# Substitutions in a minibinder against a putative adenylyltransferase

A phenylalanine on a β-strand, surrounded by aliphatic side chains, marks this site on a putative adenylyltransferase from Effusibacillus consociatus.

Target sequence, possibly a single domain: MSVQNNRQSFLGESLDDVLENCLIGIVGLGGGGSQIVQQLAHIGFKHYVLYDYDEIEDTNLNRLVGATKLDVELRLSKMIIAVRLIRGLVPDAVITKVNRRWQEEPDYLKPCDIIFGCLDGYQNRAELEAYTRRSLIPYIDIGMDVKKVDNEPPRMSGQVMQAFRGFPV

Starting minibinder, 67 residues: MRIFMSPRLVVAKDNPNFDLAVALFDQTADSQENMPGTEVIPAKATATLKDGILVKDFSVEKKPKKN

Folding the sequences together gives this model.
Amino acid sequence: MSVQNNRQSFLGESLDDVLENCLIGIVGLGGGGSQIVQQLAHIGFKHYVLYDYDEIEDTNLNRLVGATKLDVELRLSKMIIAVRLIRGLVPDAVITKVNRRWQEEPDYLKPCDIIFGCLDGYQNRAELEAYTRRSLIPYIDIGMDVKKVDNEPPRMSGQVMQAFRGFPV
Amino acid sequence: MRIFMSPRLVVAKDNPNFDLAVALFDQTADSQENMPGTEVIPAKATATLKDGILVKDFSVEKKPKKN
């Protein structure tokens, strides 16, 4: 019953098993991270490890999925907003909440099957990628960089891209 | 100022979650493209497989204006 059924079941039921068992790490719950959380919850993933230590600010409202003006007035953490978003779509989700920088508590990442990096800053993103490579964990970085190549100082400012739709620019 | 979106996938080809990671990367990259209120910058996907590790990148490609 075990080995042969497992092989046949893998071909016919793999998505549901993945959704029930896959542990997804999400590092950073800003504009990129909130979109990732929404998408994964819509797909139906149940198990999350979330890293973020920030509060929502007024400047986040136009990018942070699920955030409201009341959230800003109440100074809610981005973690609370992300958890609320997931639970609205997957009420029985299992969520490990790490309200620290991932560098301070990296061990929660070890059991993850896939890690999404949604951090600001080249150094933070490079460090996370290096960690996931050493740990042999699939890594998806969706981070946004503002590159001052031509005529701007090196201060970063974020803007979400739709580069893959082929709009004229 | 240039806004640079560089979605990036790094996964070993023999990882049991290889196909899932590729699928999730492609789906989440598409959703980033569709975010309202954003500027679109043309990008081209690149993929390399070296030493059993797939690196898939969407980098901005600077094409000549007419070619």

Binding was never measured, and all structures and outcomes here were computed.

The binder's first strand paired with the target backbone at Tyr139, Asp141, Asp145 and Lys147, while its first helix covered target Phe116 and its hydrophobic neighbors. Each trial modified the best design so far, the reference, and was compared with it.

## Trial 1: F4Y and V10T

With F4Y and V10T, the modelled interface deteriorated. Binder Tyr4 kept the phenylalanine's contacts with target Asp145 and Lys147. Thr10 still paired with target Tyr139 but lost valine's packing against Glu129 and Arg133, perhaps because a hydroxyl suits their aliphatic stems poorly.

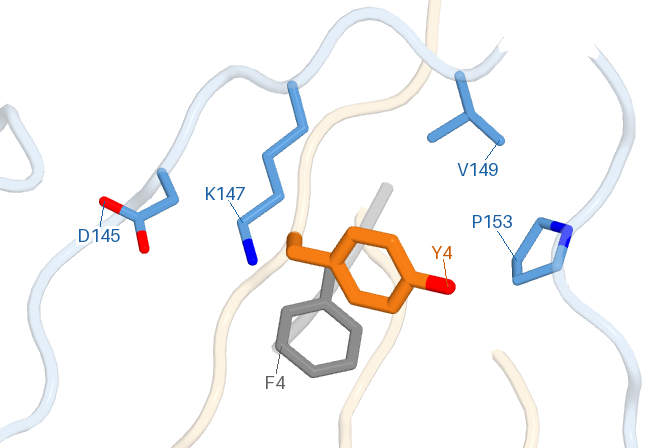
F4Y, with the old side chain gray, the new one orange, and target residues including Asp145 and Lys147 blue. The close-ups each come from a single predicted structure, whose polar contacts are dashed; the text follows the consensus of the predictions, so the two can differ.

## Trial 2: L20K and A21K

L20K with A21K was computed to be strongly unfavorable. Binder Leu20 had rested on target Val18 and Ile114, with Ala21 grazing target Ile114, Pro138 and Ile140. The variant could not be placed reliably, plausibly because charges now faced a nonpolar surface.

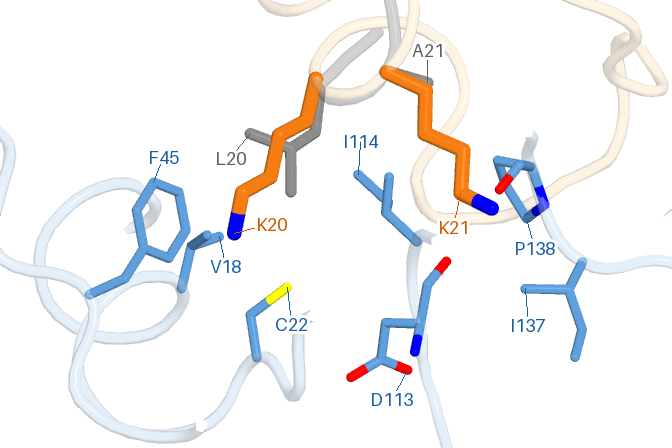
L20K and A21K overlaid on the reference pose, near target Val18, Ile114 and Pro138.

## Trial 3: L24V and P42V

Predicted binding was sharply reduced by L24V and P42V. Binder Leu24 had nestled against target Leu40, Phe45 and Phe116, while Pro42 brushed target Ala163. No dependable pose emerged. Valine's shorter reach or a loosened loop could have contributed.

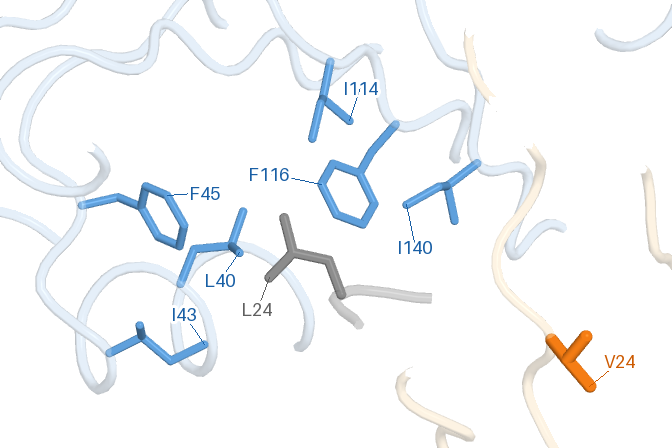
L24V overlaid on the reference pose, near target Leu40, Phe45 and Phe116.

## Trial 4: A12P and Q32M

With A12P and Q32M, the modelled interface improved, and both were carried forward. Binder Pro12 packed against target Leu136, where alanine had made no lasting contact, and residue 32 traded a glancing contact with target Gln162 for one with Ile142. The binder shifted, bringing its Asn17 onto target Ile114. Added nonpolar contact may explain the gain.

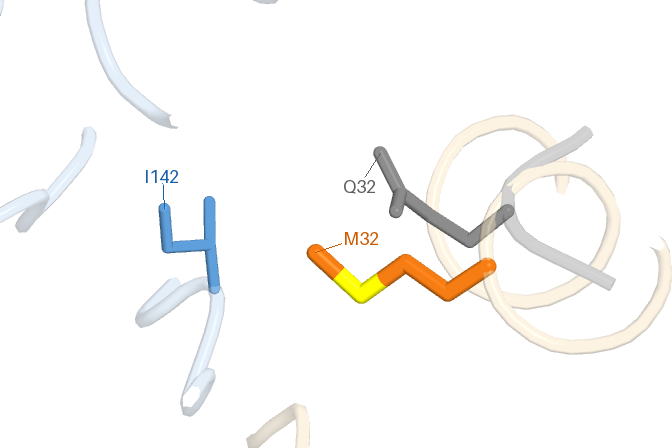
Q32M beside target Ile142, with the old binder overlaid on the new pose.

## Trial 5: I3F and S6Y

I3F and S6Y left predicted binding essentially unchanged, and neither was kept. Binder residue 3 moved from target Met161 to Arg63, Met144 and Val146. Tyr6 exchanged serine's hydrogen bonds to target Gly143 for one to Asp145, plus packing there and on Arg125. Gains and losses may have cancelled.

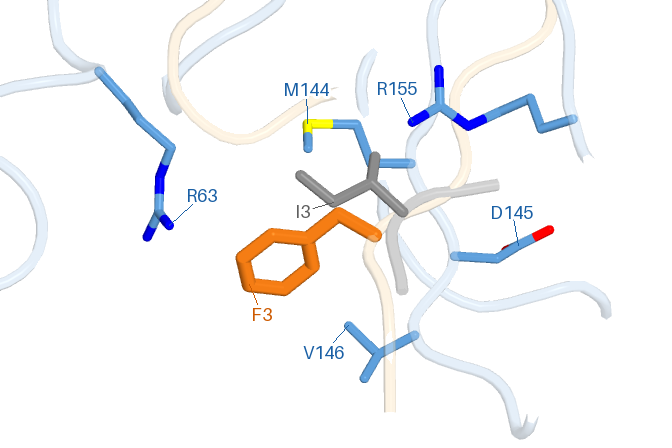
I3F near target Arg63, Met144 and Val146, with the old binder overlaid on the new pose.

## Trial 6: N15V and N17I

N15V and N17I were predicted to weaken binding greatly, leaving no credible pose. In the binder's loop, Asn15 had hydrogen-bonded to the backbone of target Leu136 and leaned on Pro138, while Asn17 met target Ile114. Valine cannot make that side-chain bond, a possible contributor.

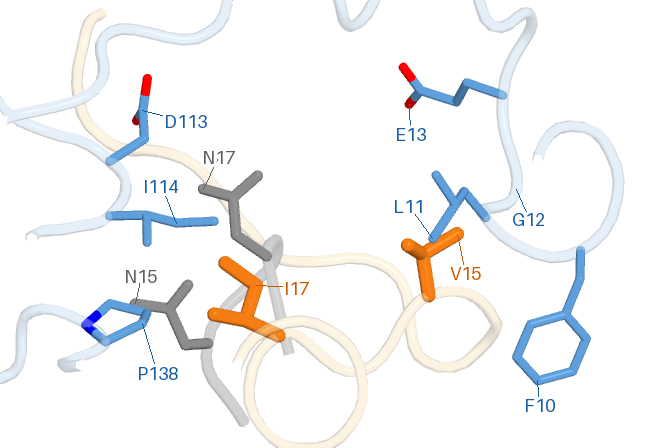
N15V and N17I overlaid on the reference pose, near target Asp113, Ile114 and Pro138.

## Trial 7: M5L and N15E

The M5L, N15E variant was predicted to bind more weakly. Binder Leu5 preserved methionine's contact with target Met144. Glu15 stayed against target Pro138 but lost the bond to Leu136, and binder Asn17 left target Ile114. This suggests that the amide helped seat the loop.

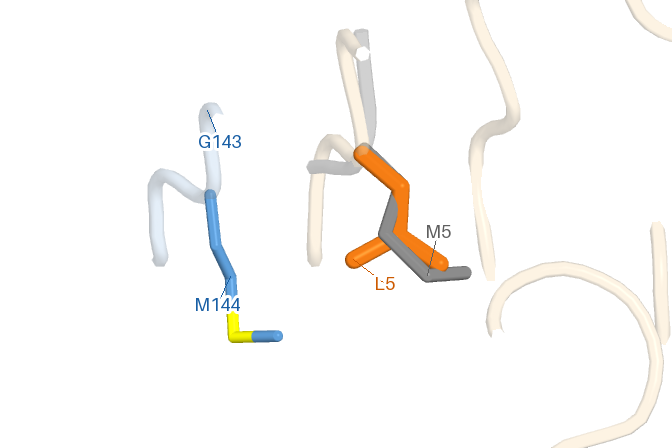
M5L near target Gly143 and Met144, with the old binder overlaid on the new pose.

## Trial 8: N17F and A21E

After N17F and A21E, the modelled interface deteriorated severely, and the binder's placement became uncertain. Both original residues had lain beside target Ile114. Glutamate, like the earlier lysine, probably brought bulk and charge into a nonpolar space, though the new ring may also have interfered.

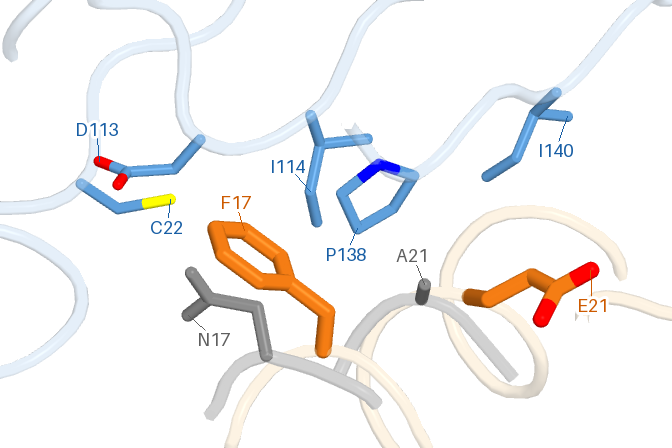
N17F and A21E overlaid on the reference pose, near target Ile114, Pro138 and Ile140.

## Trial 9: F4E and F25V

F4E with F25V was computed to be roughly neutral, so the reference stood. Binder Glu4 kept the strand pairing and added a salt bridge to target Lys147, while Val25 still reached target Ile140. Losing the backbone bond between binder Ser6 and target Gly143 may have offset any gain.

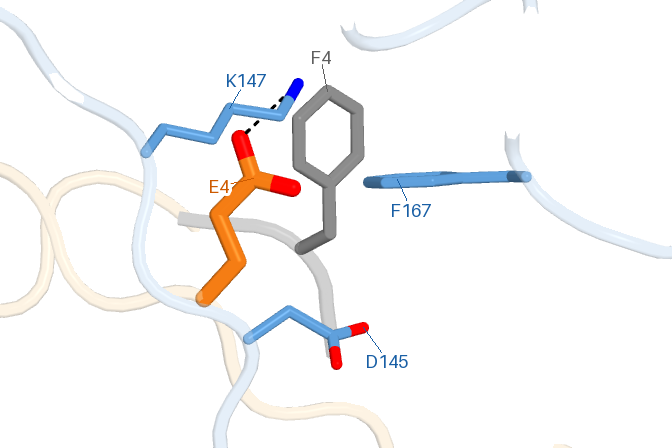
F4E beside target Asp145, Lys147 and Phe167.

## Trial 10: P7A and D19E

Predicted binding was improved by P7A and D19E, which entered the reference. Binder Glu19 reached target Phe10, whereas aspartate had lacked a steady partner. Ala7, like proline, only skimmed target Asp141 and Ile142. Removing proline may have relaxed the strand, but the two effects cannot be separated.

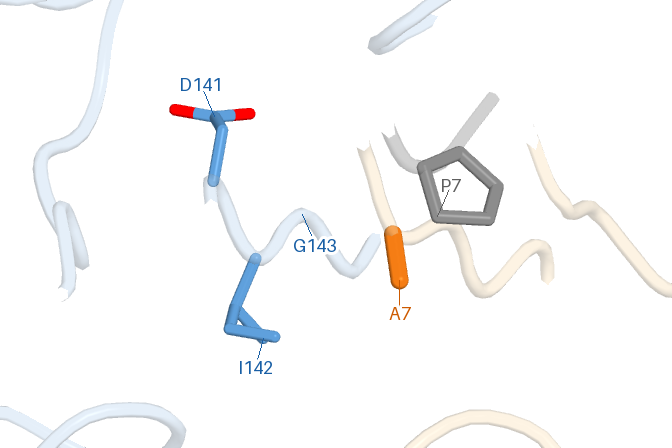
P7A beside target Asp141, Ile142 and Gly143.

## Trial 11: R8S and L24G

R8S and L24G were computed to be unfavorable. Binder Ser8 retained the backbone bond to target Asp141 but lost arginine's salt bridge to Glu129. Gly24 gave up leucine's packing, scarcely reaching target Phe116, and binder Val10 came unpaired from target Tyr139. Both strand and helix apparently suffered.

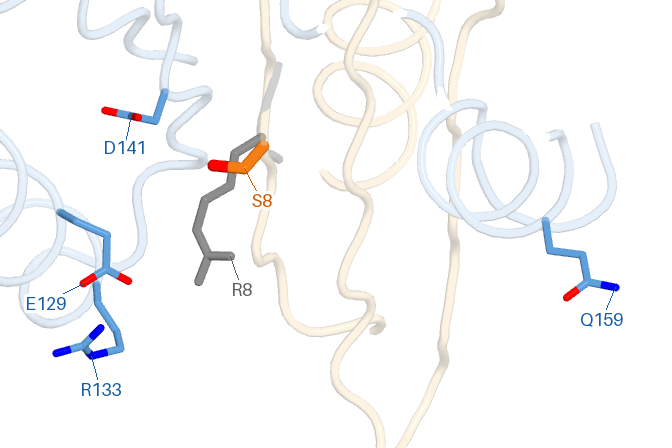
R8S beside target Glu129, Arg133 and Asp141.

## Trial 12: E19M and D30E

With E19M and D30E, predicted binding was about the same, and neither was retained. Binder residue 19 swapped target Phe10 for Leu11, seemingly an even trade, while residue 30 had no persistent contact before or after.

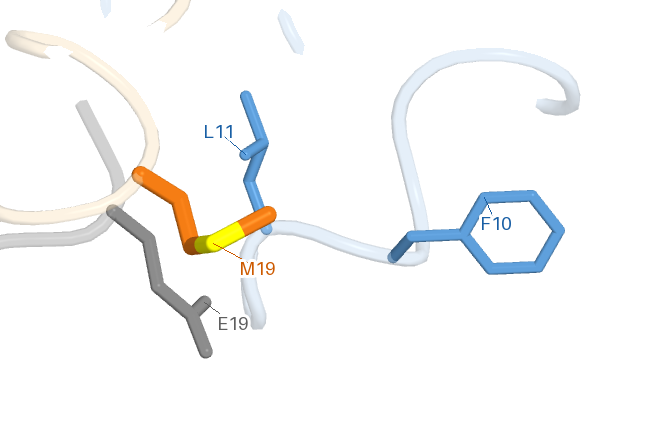
E19M beside target Phe10 and Leu11.

## Trial 13: E19Y and A23L

The E19Y, A23L variant was predicted to bind far more weakly and had no trustworthy pose. Binder Glu19 and Ala23 had both lain against target Phe10, so enlarging them together may have crowded the helix.

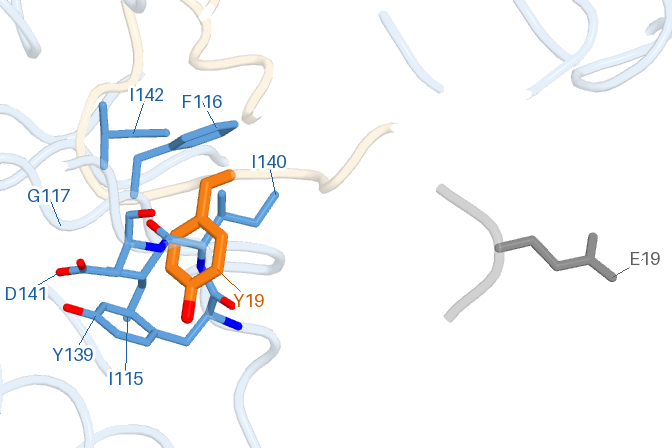
E19Y overlaid on the reference pose, with target Phe116, Tyr139 and Ile140.

## Trial 14: E19D and L24I

E19D and L24I made little difference to predicted binding, and the reference remained. Binder Asp19 let go of target Phe10. Ile24 kept target Phe45 and Phe116 and exchanged Leu40 for Ile140, suggesting that an equally large hydrophobic side chain could serve.

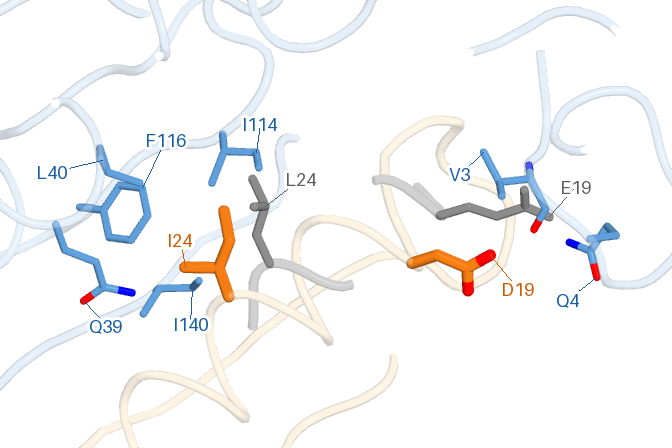
L24I and E19D, with target Leu40, Phe116 and Ile140.

## Trial 15: L24K and V55M

L24K with V55M was predicted to weaken binding. Binder Lys24 hydrogen-bonded to target Gln39 and lay along Phe116 and Ile140, while Met55 met target Arg133 more fully than valine had. However, residue 24 left target Leu40 and Phe45, and binder Leu20 and Phe25 lost packing, which probably outweighed those gains.

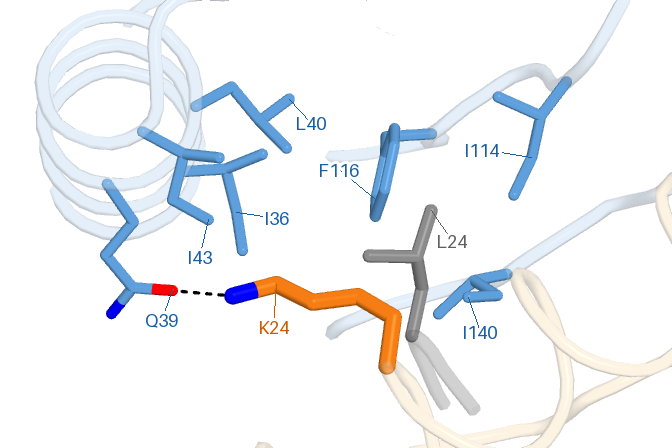
L24K among target Gln39, Leu40, Phe116 and Ile140.

## Trial 16: T28I and P36E

T28I with P36E was predicted to strengthen binding, and both were adopted. Binder Ile28 packed against target Ile36, Phe116 and Ile142, which threonine had only grazed, although binder Glu19 left target Phe10. Binder residue 36 had no steady contact either way, making hydrophobic filling the likelier, though unproven, explanation.

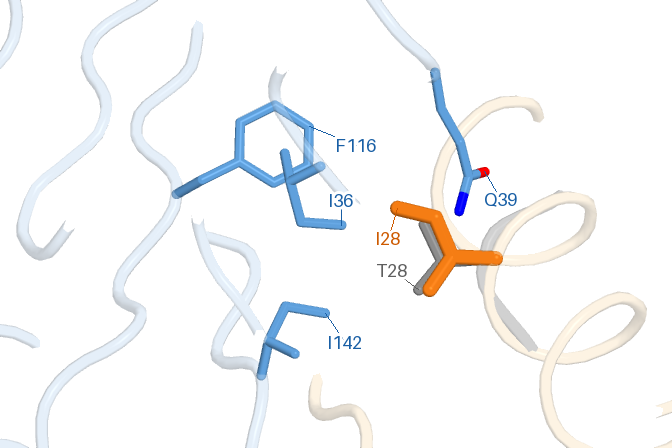
T28I among target Ile36, Gln39, Phe116 and Ile142.

## Trial 17: R2I and N15I

Predicted binding was reduced by R2I and N15I. Binder Ile2 kept the backbone bond to target Lys147 and gained contact with Val149. Ile15 spread over target Leu136, Ile137 and Pro138 but lacked asparagine's hydrogen bond, for which extra packing apparently did not compensate.

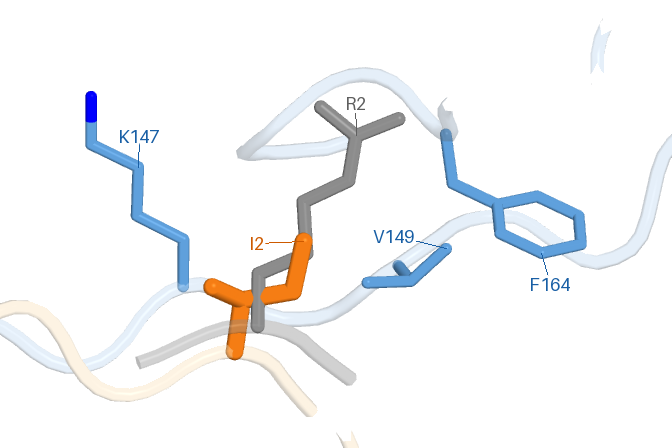
R2I beside target Lys147, Val149 and Phe164.

## The design with P7A, A12P, D19E, T28I, Q32M and P36E

The best design came from trial 16. Its interface was confidently modelled, and it was predicted to bind far more tightly than the starting minibinder.

Final sequence: MRIFMSARLVVPKDNPNFELAVALFDQIADSMENMEGTEVIPAKATATLKDGILVKDFSVEKKPKKN

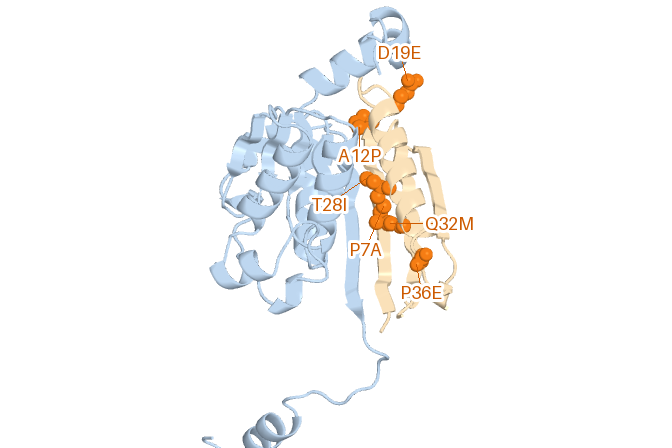
The final complex, with the target pale blue, the binder pale orange and the substituted side chains as orange spheres.

## What this target wants

The predictions favored a binder strand paired through positions 2, 4, 6, 8 and 10 with the target's Tyr139 to Lys147 stretch. The preferred design had Arg8 opposite target Glu129, nonpolar Val10 against target Glu129 and Arg133, and Pro12 on target Leu136. In the following loop, Asn15 hydrogen-bonded to the target backbone, and every variant replacing it fared worse, though always with a second substitution.

On the binder's helix, the predictions favored hydrophobic residues at 20, 24, 25, 28 and 32, covering target Phe116 and its surroundings, with leucine or isoleucine at 24 and alanine at 21. They disfavored variants with charge at binder positions 20, 21 or 24, a smaller residue at 24, or added bulk at both 19 and 23. Because substitutions came in pairs, these individual preferences remain inferences.